Antibody variants against 5-hydroxyisourate hydrolase

The target is 5-hydroxyisourate hydrolase: MADTQPGSGRLTTHVLDTARGVPARDLELVLHRLEGDRRELAGEGRTNHDGRCDAPLLDGAAFRHGTYEITFFCGPYFDAQGVAPAQPKFLDDVVIRFGISEDRHYHVPLLLSPFGYSTYRGS

The starting antibody Fv, with heavy (H:) and light (L:) chains each numbered sequentially: VH: QVQLVQSGAEVKKPGSSVKVSCKASGGQSNDYAVSWVRQAPGQGLEYLGEVIIIDGTTNYNKKFKGRVTITADKSTSTAYMELSSLRSEDTAVYYCARRRYYRGIYINLRYYWGQGTMVTVSS VL: DVVMTQSPLSLPVTLGQPASISCRSSQSLVDSKGNNLLNWFQQRPGQSPRRLIYKAQKLQSGVPDRFSGSGSGTDFTLKISRVEAEDVGVYYCMQLLQKVHTFGQGTKLEIK

A model of the two together, with the target as the first chain:
């Protein structure tokens, strides 16, 4: 790991609709970096037909160690699929806070259904 | 699908005021900015201003010389546009449009319009 | 204020043929992150506008892929690869770089 080489890693995600058994297409998300009590927009995306963003959320010089949050806007996705009409929804915005402490690939996927989700660090 | 529902058509006399409401039918989230746009008969679109529902922050088109007041009620996730000192040239369809505003950032991935509210100003 | 100028203002097209609409801004619409802050809207007769394209080139979900946007800086183009009867309406570009948004004059698309 090159401690003096900022931006050598990347951040990716993948959203799977586990209730339907398919990738979650057209799901919107944003990435913030947390610095003290401030939040800085670090990335944004919309999942493609494979449930992935067409570009990493962080790569190159934008990749930096720190504390991050990905917010997945799942409510509008559920509405587009015609599911989970209740208001407020049980899952609407799903927020995952995590740390980046090494210069490597971080993969932070979301396994999503209307009433549950999972995340983990992939490779 | 999310629908923005606006209040009904109004007929007003010159010098009076009108207040139009805009509410999402399928959601109660306050993470939105609501813009107001009008269209006089046979004419193009004209931006009036916007409000950020969660904190009430507004931005106005100065062309209206302070005649427009845009407000929000976050307990009902409803935006309002009030136009005062009405003139015959204010006869138009008034639209609301909504985009996500999340933690200080506009999210432009989805953009929805209301059905429009006809305001007729005549003596 | 940023002035948005569309051409042509009237666009008669034969069914199945391509159409192209130009939008020019009085200043660059590129933000500090390199995004072109330009939307394209369609308004069918008697209906509310709907967004077709955002950030100059990104297709709104649910919009047919025969629509595309291109350009950067001050010059932008909306294209329809094969015009269908349902495409009749008025098309507007809009800048979002400034807090006070401004629209182009509109382009009325008609079937010959």
């Amino acid at each position: 790991m090159a401690d003096t080489q900022p931006g050598s890693g990347r951040l990716t995600t993948h959203v799977l609709d586990t209730a339907r058994g398919v990738p979650a297409r057209d799901l919107e998300l944003v990435l913030h970096r947390l610095e003290g009590d401030r939040r800085e927009l670090a990335g944004e995306g919309r999942t493609n037909h494979d449930g992935r963003c067409d570009a990493p959320l962080l790569d190159g010089a934008a990749f930096r160690h720190g504390t991050y949050e990905i917010t997945f806007f799942c409510g509008p996705y559920f509405d587009a699929q015609g599911v989970a009409p209740a208001q407020p929804k049980f899952l609407d915005d799903v927020v995952i806070r995590f740390g980046i402490s090494e210069d490597r690939h971080y993969h932070v996927p979301l396994l999503l259904s209307p009433f549950g989700y999972s995340t983990y660090r992939g490779s | 699908q999310v629908q923005l529902v606006q209040s009904g058509a109004e007929v007003k006399k010159p010098g009076s005021s009108v207040k139009v409401s805009c509410k999402a039918s399928g959601g109660q989230s306050n993470d939105y900015a609501v813009s107001w746009v009008r269209q006089a008969p046979g004419q193009g679109l004209e931006y009036l201003g916007e409000v950020i529902i969660i904190d009430g922050t507004t931005n106005y088109n100065k062309k209206f010389k302070g005649r427009v007041t845009i407000t929000a009620d976050k307990s009902t996730s409803t935006a309002y546009m009030e136009l005062s000192s009405l003139r015959s040239e204010d006869t138009a369809v008034y639209y609301c449009a909504r985009r996500r505003y999340y933690r200080g950032i506009y999210i432009n991935l989805r953009y929805y319009w209301g059905q429009g509210t006809m305001v007729t100003v005549s003596s | 204020d940023v002035v948005m100028t569309q051409s042509p203002l009237s666009l008669p097209v034969t069914l199945g043929q391509p159409a192209s609409i130009s939008c020019r801004s009085s200043q660059s619409l590129v933000d500090s992150k390199g995004n072109n802050l330009l939307n394209w809207f369609q308004q069918r007769p008697g209906q509310s506008p709907r967004r077709l394209i955002y950030k100059a080139q990104k297709l709104q979900s649910g919009v047919p892929d025969r629509f595309s946007g291109s350009g950067s800086g001050t010059d932008f183009t909306l294209k329809i690869s094969r015009v269908e009867a349902e495409d009749v309406g008025v098309y507007y570009c809009m800048q979002l770089l400034q807090k006070v948004h401004t629209f182009g004059q509109g382009t009325k698309l008609e079937i010959k």

All structures and binding outcomes here are computed predictions, not measurements.

1. The mutation H:p.Gly26His adds a side chain in CDR-H1, where the glycine only grazes target Gln87. The predicted verdict is essentially unchanged binding, so the starting design stays. The histidine finds no lasting contact with the target, which probably explains its lack of effect.

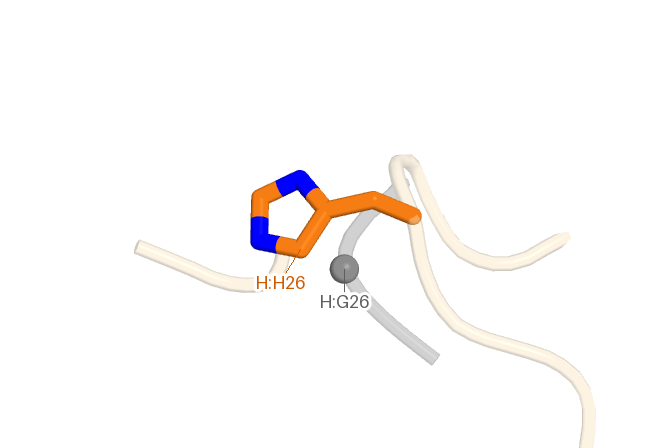
H:p.Gly26His, with the old binder laid onto the new pose, the old residue gray, the new one orange and no target residue (otherwise blue) near enough to draw. Dashes in these pictures mark polar contacts in a single prediction; the text counts only contacts that most of the models share.

2. In CDR-H3, H:p.Ile105His replaces an isoleucine resting against target Leu41. Against the starting design, it is predicted to give a better binder, and it is carried forward. The histidine keeps the Leu41 contact. Elsewhere, the H:Asn108 backbone gains a hydrogen bond to target Glu44, L:Lys33 gains one to the backbone of target Leu41, and L:Ser61 meets target Arg46. The benefit may therefore come from how the surrounding interface settles.

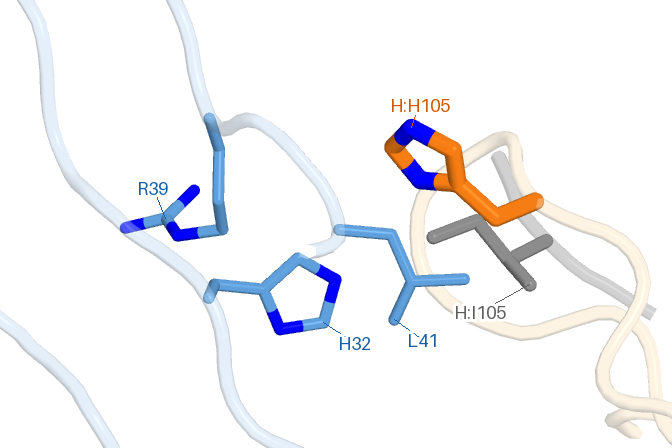
H:p.Ile105His with target His32, Arg39 and Leu41.

3. H:p.Arg103Asp reverses a charge in CDR-H3. The arginine forms a salt bridge with target Glu69 and lies against target Arg39 despite their like charges. This variant's predicted affinity is lower than that of the best design so far, and it is dropped. The aspartate pairs with Arg39, but a negative charge near Glu69 may cost more than the new bridge returns.

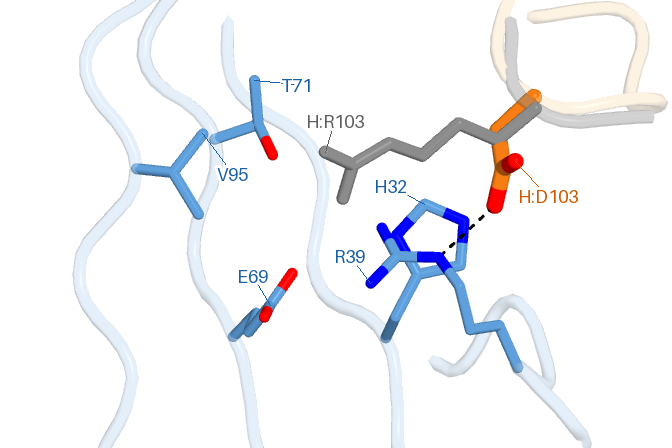
H:p.Arg103Asp with target His32, Arg39 and Glu69.

4. H:p.Ile107Phe puts an aromatic ring in CDR-H3, where isoleucine touches target Val30, Leu41 and Glu44. If it is applied, binding is expected to fall sharply, so isoleucine stays. The variant has no reliably modelled pose. One possibility is that the rigid ring fits this patch of target strands less well than a compact, branched side chain.

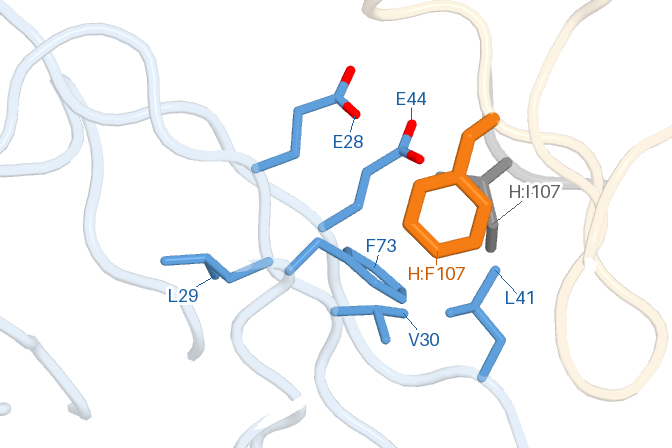
H:p.Ile107Phe with target Val30, Leu41, Glu44 and Phe73.

5. H:p.Arg110Ser shortens a CDR-H3 residue that forms salt bridges with target Asp26 and Glu28, hydrogen-bonds to the Asp26 backbone and sits near the positive target Arg46. Taken alone, this variant is predicted to bind more tightly than the best design so far, and it is kept. Serine hydrogen-bonds to both Glu28 and Arg46, although L:Ser61 loses a hydrogen bond to Arg46. Relief of charge repulsion plausibly outweighs the lost bridges.

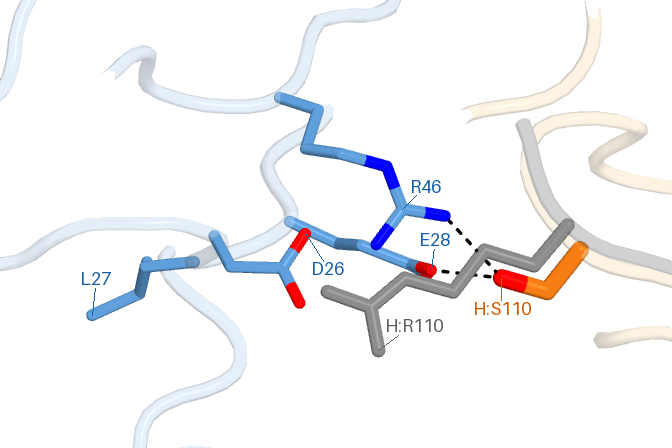
H:p.Arg110Ser with target Asp26, Glu28 and Arg46.

6. H:p.Arg100Ile removes a CDR-H3 arginine that pairs with target Glu28 and leans on target Phe73. The computed verdict is greatly reduced binding, and the arginine is retained. No dependable pose emerges. Isoleucine is shorter and uncharged, so it probably cannot serve both an acidic and an aromatic neighbour as arginine does.

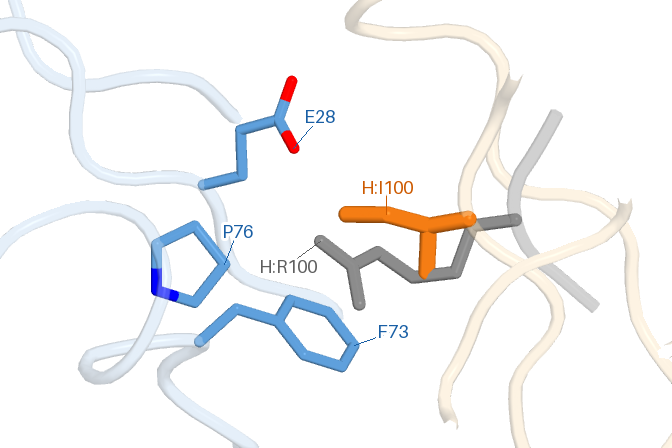
H:p.Arg100Ile with target Glu28, Phe73 and Pro76.

7. H:p.Leu109Tyr enlarges a CDR-H3 leucine that lies across target Glu28, Glu44 and Gly45 while its backbone hydrogen-bonds to target Arg46. Against the best design so far, it is predicted to make a much poorer binder and is set aside. Tyrosine touches Glu44, Gly45 and Arg46, but the Glu28 contact and the backbone bond disappear, as does the bond from L:Lys33 to target Leu41. The ring's bulk may push the loop out of position.

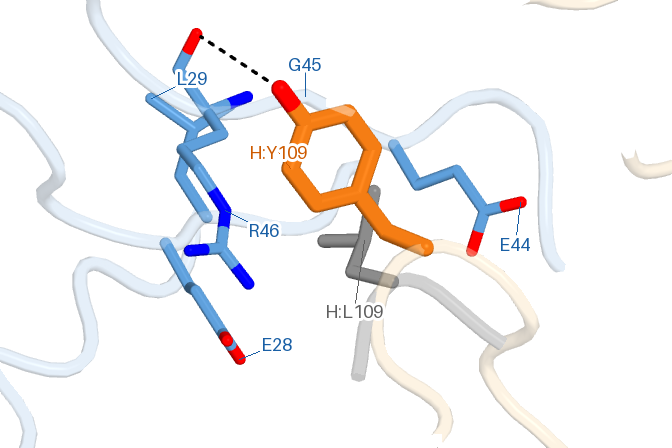
H:p.Leu109Tyr with target Glu28, Glu44, Gly45 and Arg46.

8. H:p.Leu109Asp swaps the same leucine, beside target Glu28, Glu44 and Gly45, for a short acid. Modelled affinity is far lower than for the best design so far, so leucine remains. The variant cannot be placed on the target with confidence. A carboxylate between two glutamates would likely be repelled, and it offers less nonpolar surface for packing.

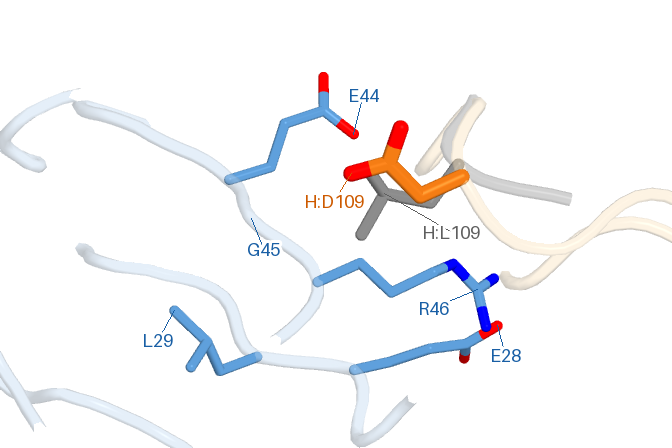
H:p.Leu109Asp with target Glu28, Glu44, Gly45 and Arg46.

9. H:p.Ile107Lys introduces a positive charge where isoleucine now contacts target Val30 and Leu41. If this mutation is made, predicted binding drops steeply, and it is not kept. The resulting pose is uncertain. Burying a charge against two hydrophobic side chains is probably too costly, even with target Glu44 nearby.

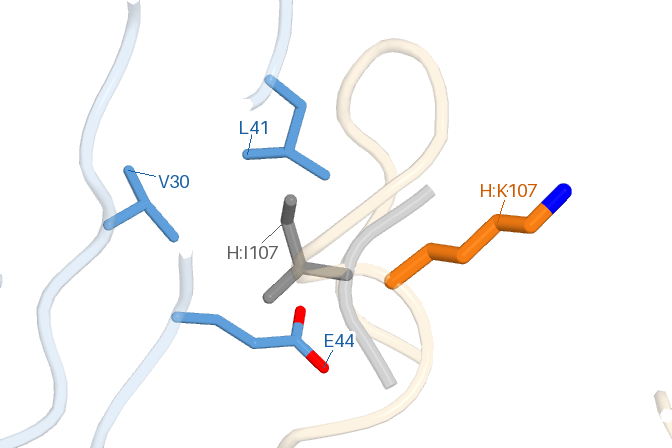
H:p.Ile107Lys laid onto the earlier design's pose, with target Val30, Leu41 and Glu44.

10. H:p.Tyr102Phe removes the hydroxyl from a CDR-H3 tyrosine that nestles against target Val30, His32, Thr71 and Phe73 and hydrogen-bonds to Thr71. On its own, the variant is expected to bind about as tightly as the best design so far, which keeps its tyrosine. Phenylalanine loses the hydrogen bond but preserves the packing, suggesting that the ring does most of the work.

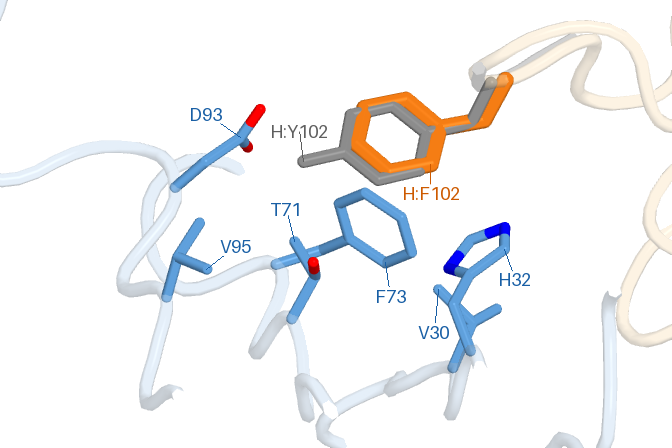
H:p.Tyr102Phe with target Val30, His32, Thr71 and Phe73.

11. H:p.Asp31Glu lengthens an acidic CDR-H1 residue lying near the similarly charged target Asp93. The predicted verdict is improved binding, and the mutation joins those at H:105 and H:110. Glutamate remains close to Asp93, so the contacts do not explain the gain.

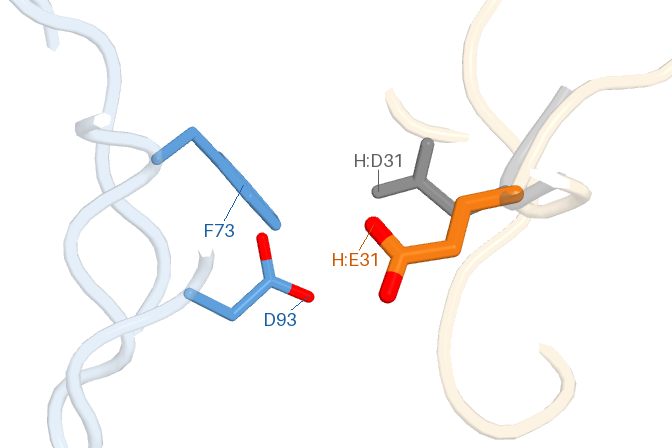
H:p.Asp31Glu with target Phe73 and Asp93.

12. H:p.Arg103Asp returns on this updated background, where the arginine touches target His32 and Arg39 and bridges to target Glu69. Against the best design so far, it is predicted to leave a much poorer binder and is discarded. Aspartate again pairs with Arg39, and H:Arg100 gains a salt bridge to target Glu28. However, H:Tyr102 loses its hydrogen bond to target Thr71, H:His105 its contact with target Glu40, and H:Ser110 its hydrogen bond to target Arg46. The acid seems to disturb contacts along the loop.

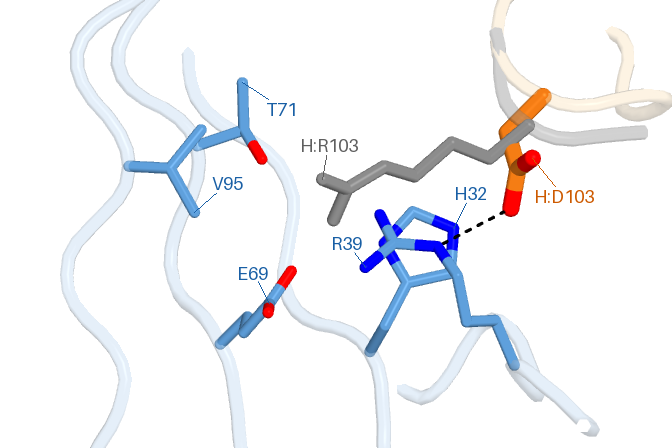
H:p.Arg103Asp with target His32, Arg39, Glu69 and Thr71.

13. H:p.Arg103Leu replaces that same arginine, next to target His32, Arg39 and Glu69, with a nonpolar residue. Computed affinity is similar to that of the best design so far, and arginine stays. Leucine touches only His32. Losing the Glu69 bridge may be offset by removing the repulsion from Arg39, which suggests that aspartate's penalty involves more than a missing salt bridge.

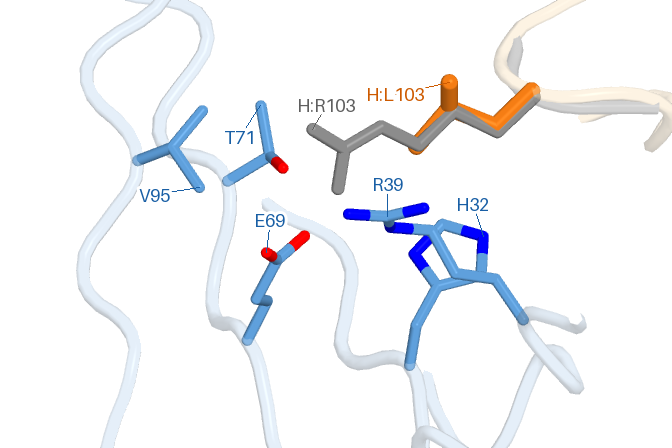
H:p.Arg103Leu with target His32, Arg39 and Glu69.

14. H:p.Ile107Asp places an acid where isoleucine meets target Val30 and Leu41. If it is introduced, binding is predicted to weaken greatly, so it is left out. No trustworthy pose is found. As with lysine, a charge probably suits this hydrophobic patch poorly, and nearby target Glu28 and Glu44 may add repulsion.

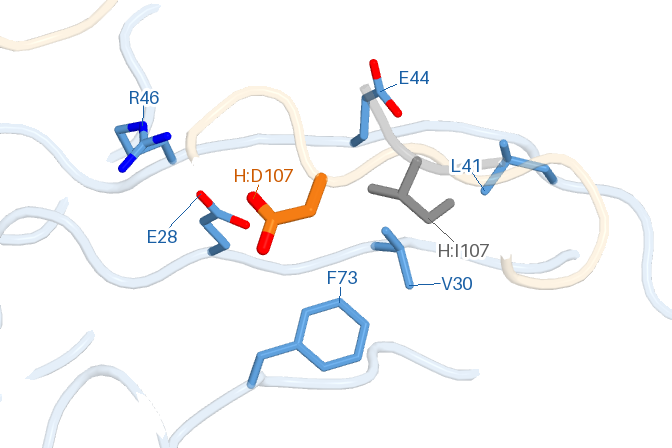
H:p.Ile107Asp laid onto the earlier design's pose, with target Glu28, Val30, Leu41 and Glu44.

15. H:p.Leu109Met substitutes an unbranched nonpolar side chain for the leucine that covers target Glu28, Glu44 and Gly45. Taken alone, it is expected to bind less tightly than the best design so far, and it is not adopted. Methionine keeps those contacts and the backbone bond to target Arg46, and also packs against Arg46. H:Arg100 gains a bridge to Glu28 and H:Ile107 a contact with Glu44, while H:His105 loses touch with target Glu40. These contacts do not readily explain the decline, though ordering a more flexible side chain may carry a cost.

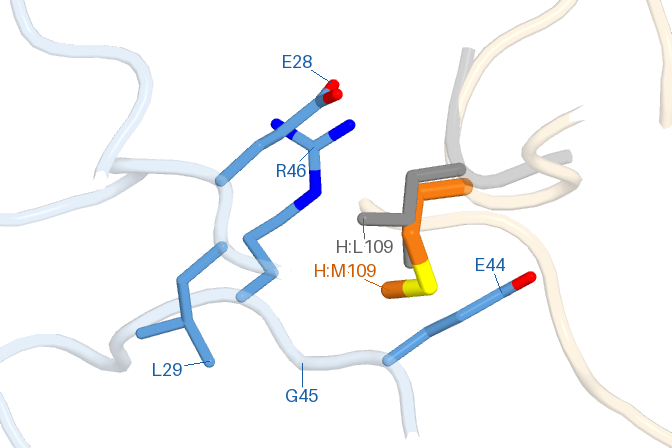
H:p.Leu109Met with target Glu28, Glu44, Gly45 and Arg46.

The best design overall carries H:p.Asp31Glu + H:p.Ile105His + H:p.Arg110Ser. It has a confidently modelled interface and is predicted to bind far better than the start.

Its sequence is: VH: QVQLVQSGAEVKKPGSSVKVSCKASGGQSNEYAVSWVRQAPGQGLEYLGEVIIIDGTTNYNKKFKGRVTITADKSTSTAYMELSSLRSEDTAVYYCARRRYYRGHYINLSYYWGQGTMVTVSS VL: DVVMTQSPLSLPVTLGQPASISCRSSQSLVDSKGNNLLNWFQQRPGQSPRRLIYKAQKLQSGVPDRFSGSGSGTDFTLKISRVEAEDVGVYYCMQLLQKVHTFGQGTKLEIK

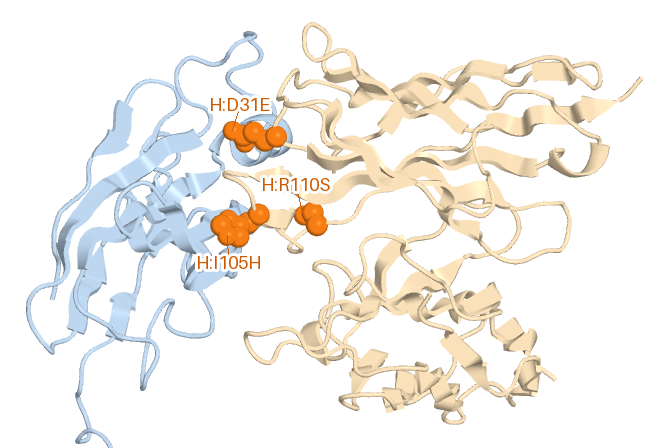
The whole final complex, with the target pale blue, the binder pale orange and side chains that differ from the start as orange spheres.

The predictions favor a binder whose CDR-H3 carries the interface across the target's strands. They prefer isoleucine at H:107 against target Val30 and Leu41, leucine at H:109 over target Glu28, Glu44 and Gly45, and arginine at H:100 beside target Phe73. At H:102, either tyrosine or phenylalanine supplies the aromatic packing, and H:103 accepts arginine or leucine.

Around this core, they favor histidine at H:105, glutamate at H:31, and a small polar serine at H:110 that bonds to both target Glu28 and Arg46. In the final model, L:Lys33 and L:Lys55 add salt bridges to target Glu40 and Glu44, respectively, though neither lysine is varied.

The predictions disfavor aspartate at H:103, H:107 or H:109, lysine or phenylalanine at H:107, isoleucine at H:100, and tyrosine or, less severely, methionine at H:109. At the core positions, shape appears to matter along with hydrophobicity.